# Refining a helical minibinder against a Halomonas transglycosylase SLT domain

The starting design was a 79-residue helical minibinder that laid its third helix across a largely helical face of the target, a transglycosylase SLT domain-containing protein from Halomonas. All structures and outcomes here were computed, and nothing was measured experimentally.

Target sequence: MRQWAARMHAPLSRFISDAGQRDALLTRLYQEARLAGLPPSLILALIEVESAFRPDAVSSAGATGLMQIMPFWVAELGLPIDDLTDPHRNLRYGCTILAHYLAVESGDFTRALARYNGSLGNTWYPERVLRVWQSAWR

Starting binder: DDFDDLSPEEKKRRAEKRLRKYYKKHRDRLERLGISEEDFISKENYEKLRKDPELFLAINNILDAFGVNPEDFWEELLQ

Computed backbone of the complex, before any changes:
């Protein structure tokens, strides 16, 4: 984890200038990705594509936070209330949801990412996330 | 954290008690998944739990509520 986090500080500095904030995010993200069985650097790539690391981002459709979680997931998963602008909570939902789609697609990252974005039959989103993963976050 | 003066082991014990209560409330669903109360949170059931987003999120949220780090909890269990 510490060696991985050290490598990720430089590319993350494009989005978060404060080193303490970068370290806190990288530590939490690593834990949440590992908890869900996902590669941590993939989650960084997804967050770059989804929100550019803005924890308060809200789309016109209501997708919220780092991983752009739709609020219906809070209700769908039987939780009373959660704050999707809190990075810890957002990462918990996003990693859980992506891991679910990965299991549904038998480990196919392209198909899982397509489900995550809701863009079945369109490869622009998975291709963008995977390209960013290979170029910036590997 | 409301539980600062509790040991990590006591926090874990309280979380596990809450998880048993969760099982009893959701027994019908969990039994249909082939998960028994006595081995609910176990190495044997980990993959079943992880693949079910509602269950996995609920378990990890309970762990958080009691100050138990979920990654550490699962790593210890899976050893």
């Amino acid at each position: 984890m510490r060696q991985w986090a050290a490598r990720m500080h430089a590319p993350l500095s494009r989005f978060i200038s404060d080193a303490g904030q970068r370290d806190a995010l990288l530590t939490r993200l690593y834990q949440e990705a590992r908890l869900a069985g996902l590669p941590p650097s993939l989650i960084l790539a997804l967050i770059e594509v989804e929100s550019a690391f803005r924890p308060d981002a809200v789309s016109s459709a209501g997708a919220t936070g780092l991983m752009q979680i739709m609020p219906f997931w809070v209700a769908e998963l039987g939780l009373p209330i959660d704050d999707l602008t809190d990075p810890h909570r957002n990462l918990r939902y996003g990693c859980t949801i992506l891991a679910h789609y990965l299991a549904v697609e038998s480990g196919d990252f392209t198909r899982a990412l397509a489900r995550y974005n809701g863009s079945l039959g369109n490869t622009w989103y998975p291709e963008r996330v995977l390209r960013v993963w290979q170029s910036a976050w590997r | 954290d409301d539980f600062d003066d509790l040991s990590p082991e006591e926090k874990k014990r309280r979380a596990e008690k809450r998880l048993r209560k969760y099982y009893k409330k959701h027994r019908d669903r969990l039994e249909r998944l082939g998960i028994s109360e006595e081995d609910f949170i176990s190495k044997e059931n980990y993959e079943k739990l992880r693949k079910d987003p509602e269950l996995f999120l609920a378990i990890n949220n309970i762990l958080d509520a009691f100050g138990v780090n979920p990654e550490d909890f699962w790593e210890e269990l899976l050893q």

Along helix 3, the binder's Pro53, Glu54, Phe56, Leu57 and Asn60 covered a surface formed by target Leu35, Leu77, Arg92, Tyr93 and His100. Farther along, binder Asn61 and Asp64 engaged the target's arginines, and Pro70 of helix 4 rested on target Leu35. Each variant was compared with its parent, the best design up to that point.

## 1. P53D/N61H

In helix 3, Pro53 lay against target His100, while Asn61 touched target Leu79 and hydrogen-bonded to Arg89. Our calculations indicated that P53D/N61H disfavored complex formation, and the parent stayed. The variant had no reliable pose, so neither a partly buried aspartate nor a disrupted hydrogen bond could be singled out as the cause.

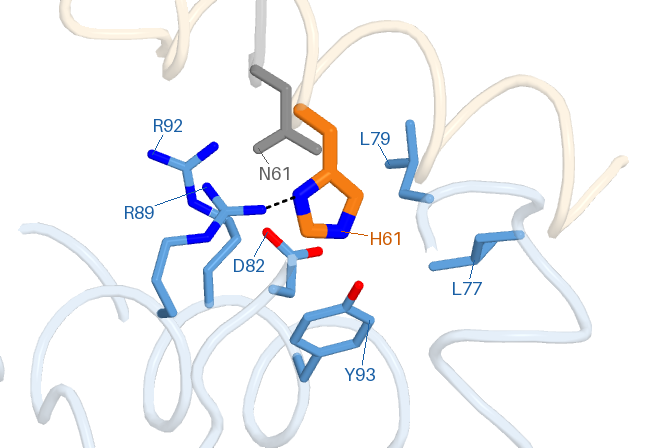
N61H near target Asp82, Arg89 and Arg92, with the old side chain gray, the new one orange and target residues blue. Throughout, dashed lines are the polar contacts of just the one model drawn; the text goes by what most predictions agree on, which may be fewer bonds.

## 2. E71Y

Glu71, in helix 4, only grazed target Gln31, Arg34 and Leu35. All told, the E71Y variant was predicted to bind far more strongly, and it became the parent. The tyrosine packed against target Tyr30, Gln31 and Arg34, probably because a broad ring covers those side chains better than a carboxylate. Binder Tyr46 and Asn69 also gained hydrogen bonds, to the target's Leu35 backbone and Gln31 respectively.

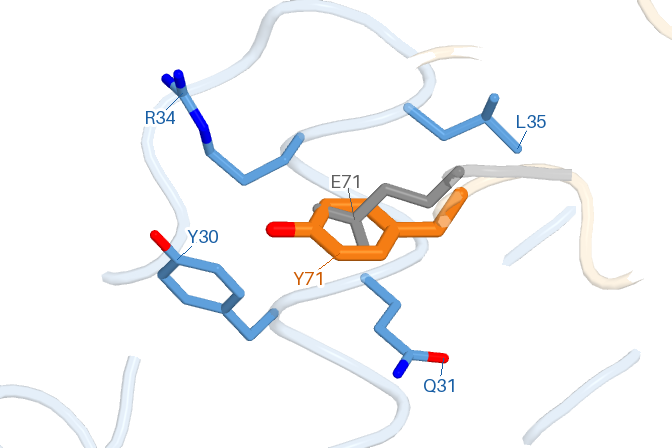
E71Y beside target Tyr30, Gln31, Arg34 and Leu35.

## 3. Y46E/R50M/F56V

From helix 2, Tyr46 and Arg50 hydrogen-bonded to the target backbone at Leu35 and Ala36, while Phe56 of helix 3 packed on target Leu35. Following Y46E/R50M/F56V, the binder was expected to bind much less tightly, and the edits were dropped. Glu46 found no lasting partner, Met50 lay on target Ala99, and Val56 met target Thr96. Losing the backbone bonds and the ring on Leu35 together may have loosened this side of the interface.

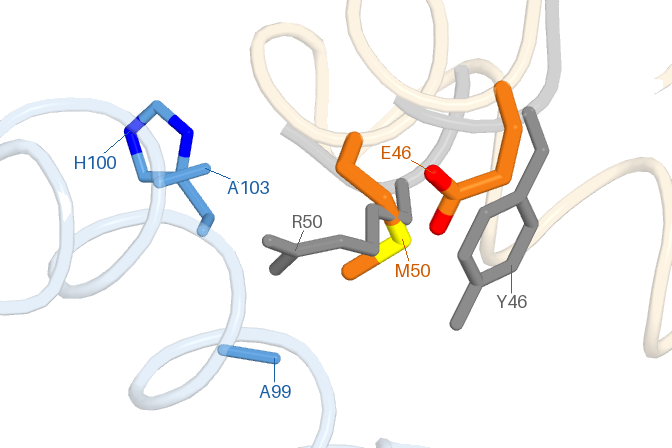
R50M and Y46E near target Ala99, His100 and Ala103, with the old binder laid onto the new pose.

## 4. Y71N

The parent's Tyr71 covered target Tyr30, Gln31 and Arg34. With Y71N, predicted binding moved downward, so the tyrosine stayed. Asparagine hydrogen-bonded to the target backbone at Gln31 and Leu35, but binder Tyr46 and Asn69 lost their bonds and Trp74 left target Leu35. Taken with the glutamate, this suggested that aromatic packing served better here than a smaller polar group.

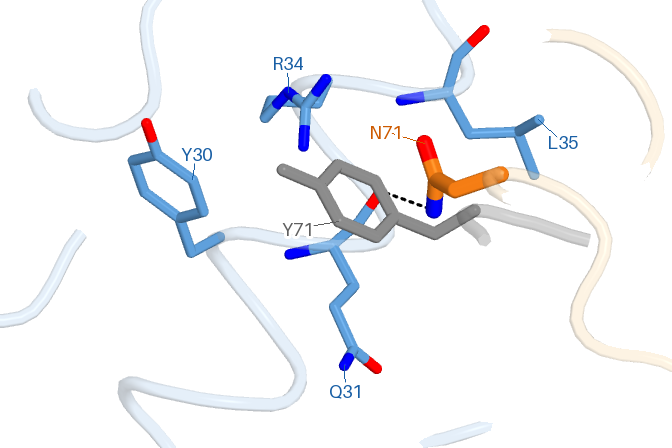
Y71N beside target Tyr30, Gln31, Arg34 and Leu35.

## 5. L57I/E75M/L77I

Leu57, in the middle of helix 3, sat on target Leu77, Arg92 and Tyr93; the binder's Glu75 and Leu77, in helix 4, had no lasting target contact. L57I/E75M/L77I was expected to strengthen the complex and was carried forward. Ile57 packed on target Leu79, Arg92, Tyr93 and Thr96, and binder Asn60 gained a backbone hydrogen bond with target Arg92. The branched side chain may have seated the helix better, although the other edits, still away from the target, could have acted through the fold.

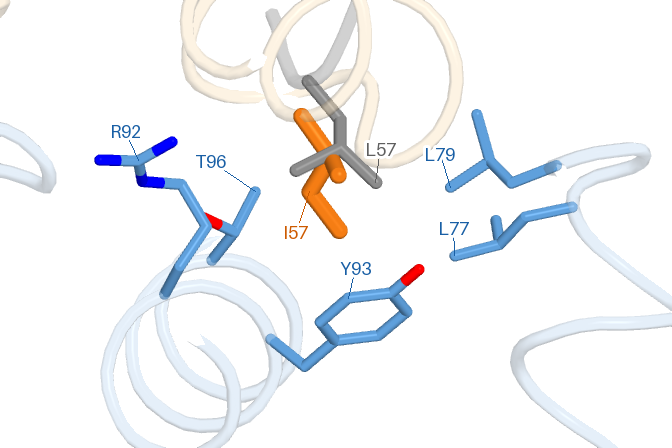
L57I among target Leu77, Leu79, Arg92, Tyr93 and Thr96.

## 6. R50S/N69G

Arg50 hydrogen-bonded to the backbone of target Ala36, and Asn69, in the loop before helix 4, to target Gln31. With R50S/N69G, the modelled association seemed to deteriorate, and the parent was retained. Ser50 merely brushed target Thr96 and Ala99, and Gly69 made no steady contact. Both replacements were probably too short to maintain the bonds.

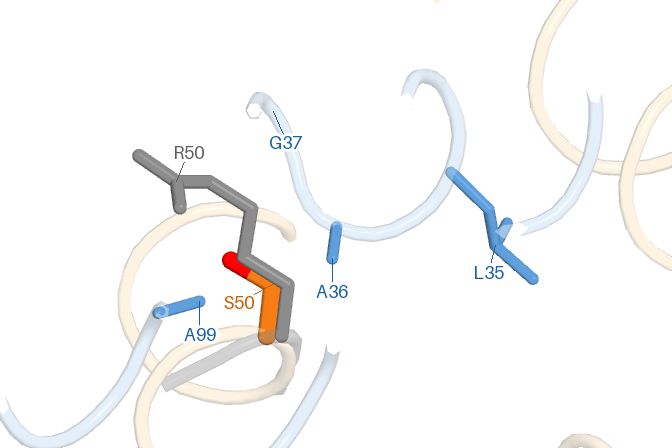
R50S near target Leu35, Ala36, Gly37 and Ala99.

## 7. Y46L/F56W/I57T

Tyr46 bonded to the backbone of target Leu35, Phe56 packed on target Leu35 and Thr96, and Ile57 occupied the neighboring patch around target Tyr93. The calculations indicated that Y46L/F56W/I57T disfavored the complex, so it was set aside. Leu46 lost contact, Trp56 kept only target Leu35, and Thr57 reached only target Leu77. A smaller, polar residue at 57 plausibly left the patch underfilled, though that edit was not isolated.

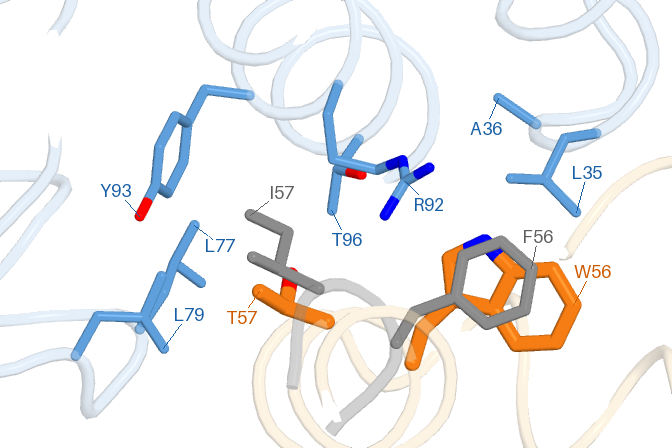
I57T and F56W near target Leu35, Leu77, Arg92, Tyr93 and Thr96.

## 8. Y46F/P53M

Tyr46 still held the backbone of target Leu35, and Pro53 rested on target Leu77 and His100. Overall, the Y46F/P53M variant was predicted to bind more strongly, and it became the parent. Met53 extended across target Trp73, Leu77, Thr96, Ile97 and His100, whereas Phe46, lacking the hydroxyl, only skimmed target Leu35. A flexible nonpolar side chain filling that pocket was the likelier source of the gain, and the hydrogen bond from 46 appeared dispensable.

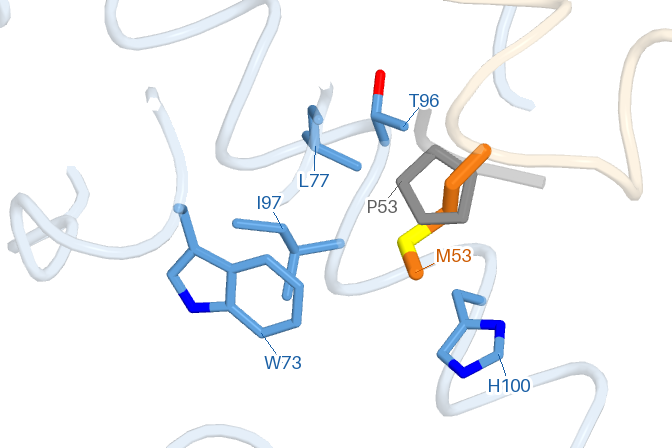
P53M among target Trp73, Leu77, Thr96, Ile97 and His100.

## 9. F56I/I57V

Phe56 lay on target Leu35, and Ile57 on target Leu77, Arg92 and Tyr93. After F56I/I57V, the binder was expected to hold the target far less tightly, and the parent stood. No dependable pose emerged. Shrinking adjacent central side chains may have removed too much packing, but there were no contacts to confirm this.

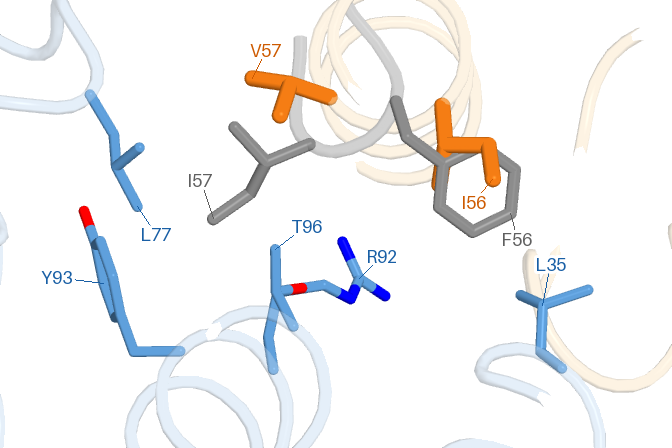
I57V and F56I near target Leu35, Arg92 and Tyr93, with the variant laid onto the earlier design's pose.

## 10. P70E

Pro70, early in helix 4, lightly touched target Leu35 and Arg92. For P70E, the direction of predicted binding was downward, so proline was kept. Glutamate formed salt bridges with target Arg28 and Arg92 and packed on Leu35, but it also approached target Glu32. That repulsion, or the loss of proline's rigidity, may have outweighed the new bridges.

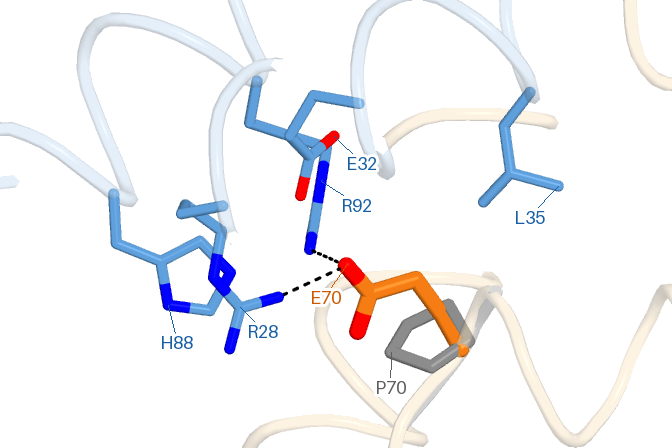
P70E near target Arg28, Glu32, Leu35 and Arg92.

## 11. R29K/A65D

Neither Arg29 in helix 1 nor Ala65 in helix 3 made steady contact with the target. R29K/A65D was expected to strengthen the complex, and both edits were adopted. Asp65 formed a salt bridge with target Arg89, while Lys29 stayed clear of the interface. Binder Asn61 gained a hydrogen bond to target Asp82, and binder Asp64 a bridge to target Arg28. The added acid probably helped by complementing this arginine-rich edge.

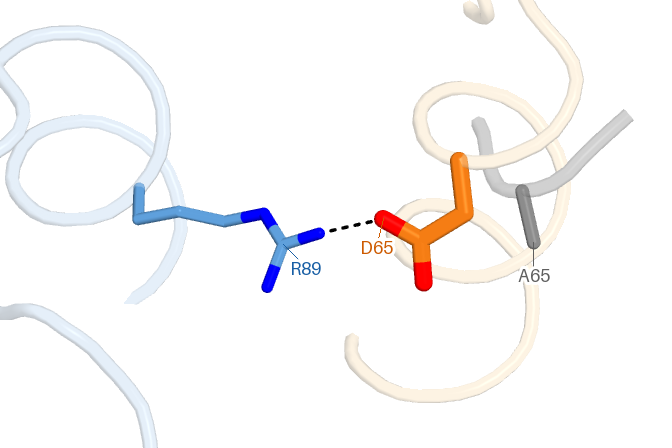
A65D beside target Arg89.

## 12. R50F

Arg50 both packed on target Ala36 and hydrogen-bonded to its backbone. With R50F, the computed association appeared to weaken, and arginine stayed. The ring packed on target Ala36 and Ala99 but could not supply the hydrogen bond, which suggested that the bond was worth more than extra nonpolar contact.

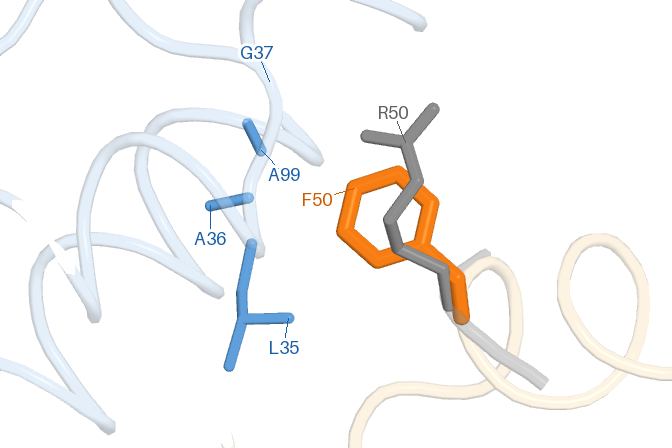
R50F near target Leu35, Ala36, Gly37 and Ala99.

## 13. A58G

Ala58, in helix 3, made only glancing contact with target Leu79. Our calculations indicated that A58G was roughly neutral toward complex formation, and the parent was kept. Glycine grazed the same leucine, so the methyl group apparently contributed little.

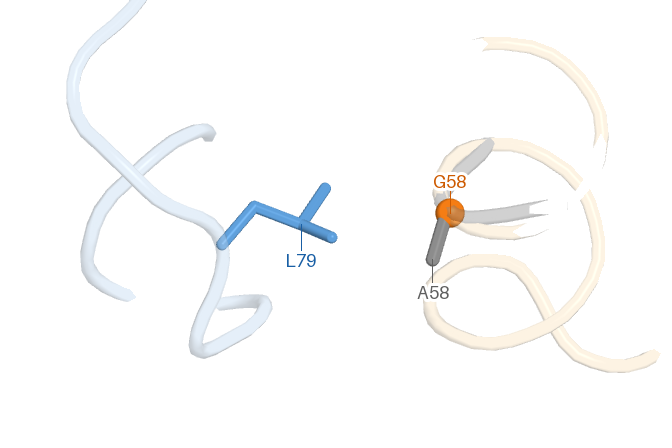
A58G beside target Leu79.

## 14. R50Y/I57T/A58K

Arg50 held target Ala36, Ile57 packed on target Leu79, Arg92, Tyr93 and Thr96, and Ala58 skimmed target Leu79. Taken together, R50Y/I57T/A58K was predicted to bind much more weakly and was discarded. Tyr50 preserved the Ala36 contacts and Lys58 reached target Gly78, but Thr57 retained only target Tyr93. Binder Asn61 also traded its bonds to target Asp82 and Arg89 for one to Tyr93. Thinner packing at 57 was again a suspect, although the other edits may have contributed.

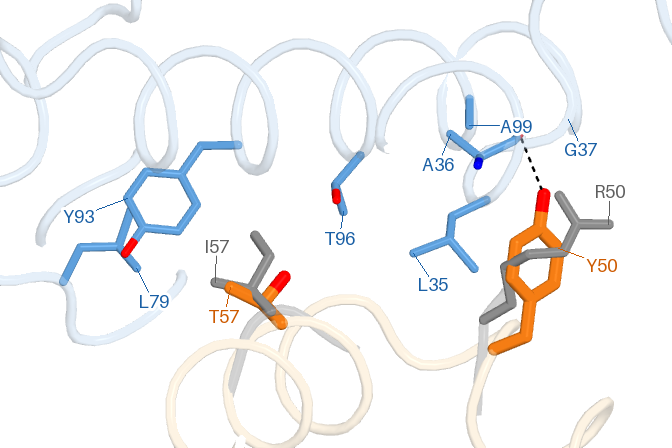
I57T and R50Y near target Ala36, Leu79, Tyr93 and Thr96.

## 15. D64M/W74N

Asp64 bridged target Arg28 and Arg92 despite lying near Glu32, and Trp74 of helix 4 packed on target Leu35. Following D64M/W74N, the binder was expected to bind far less tightly, so the parent remained. Met64 hardly touched the arginines, Asn74 still met target Leu35, and binder Ile57 lost target Arg92. The missing salt bridges were a likely cause, though removing tryptophan could also have disturbed the binder's own packing.

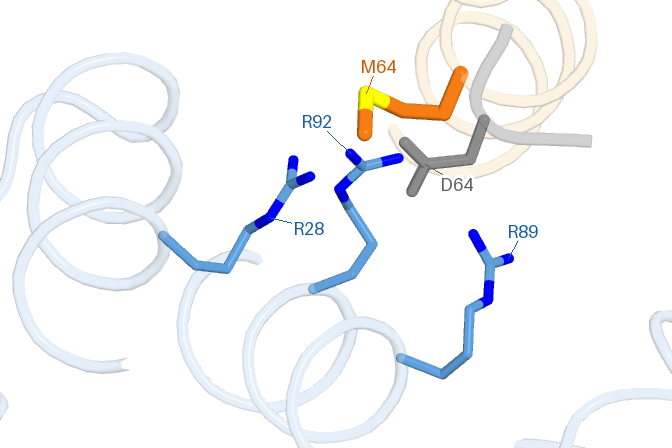
D64M near target Arg28, Arg89 and Arg92.

## 16. M53G/P70R

Met53 filled the pocket lined by target Trp73, Leu77, Thr96, Ile97 and His100, while Pro70 grazed target Arg28, Leu35 and Arg92. M53G/P70R sent predicted binding sharply downward and was not kept. The variant could not be placed with confidence. Glycine would be expected to empty the pocket and arginine to face like charges, but their effects could not be separated.

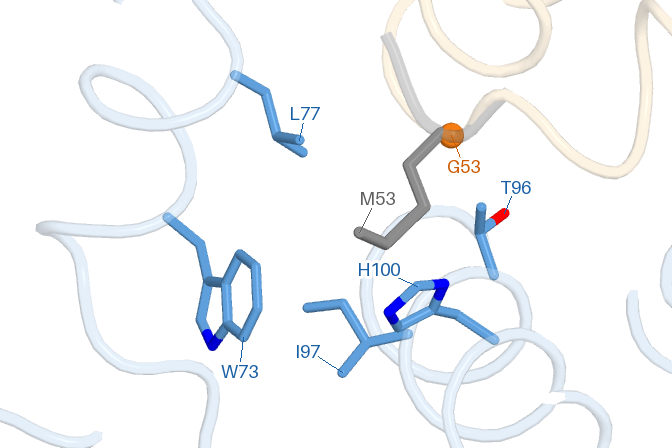
M53G near target Trp73, Leu77, Thr96, Ile97 and His100, with the variant laid onto the earlier design's pose.

## The final design and what the target wants

The best design was variant 11, carrying R29K/Y46F/P53M/L57I/A65D/E71Y/E75M/L77I. It had a confidently modelled interface and was predicted to bind far better than the start.

Final binder: DDFDDLSPEEKKRRAEKRLRKYYKKHRDKLERLGISEEDFISKENFEKLRKDMELFIAINNILDDFGVNPYDFWMEILQ

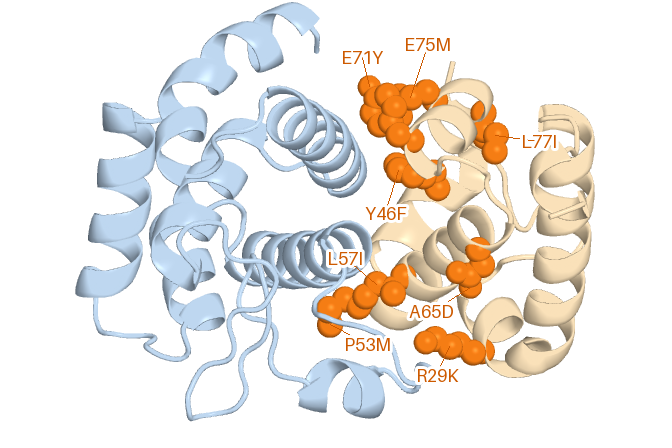
The final complex, with the target pale blue, the binder pale orange and side chains that differ from the start as orange spheres.

The predictions favored a well-filled nonpolar center on helix 3: methionine at binder position 53 for the pocket by target Trp73 and Ile97, phenylalanine at 56 against target Leu35, and isoleucine at 57 over target Tyr93. Beside it, they favored polar residues, with binder Asn60, Asn61, Asp64 and Asp65 engaging target Arg28, Asp82, Arg89 and Arg92.

On the flanks, the clearest single gain came from tyrosine at binder position 71, which ended up against target Gln31 and Leu35. The favored design also kept binder Arg50 bonded to the backbone of target Ala36, Asn69 bonded to target Gln31, and Trp74 on target Leu35.

The predictions argued against small or polar replacements in the center and against losing the acid at 64, though that evidence came from combined edits. Single edits argued against asparagine at 71, phenylalanine at 50, and glutamate at 70, where the new salt bridges came with a like charge next to target Glu32.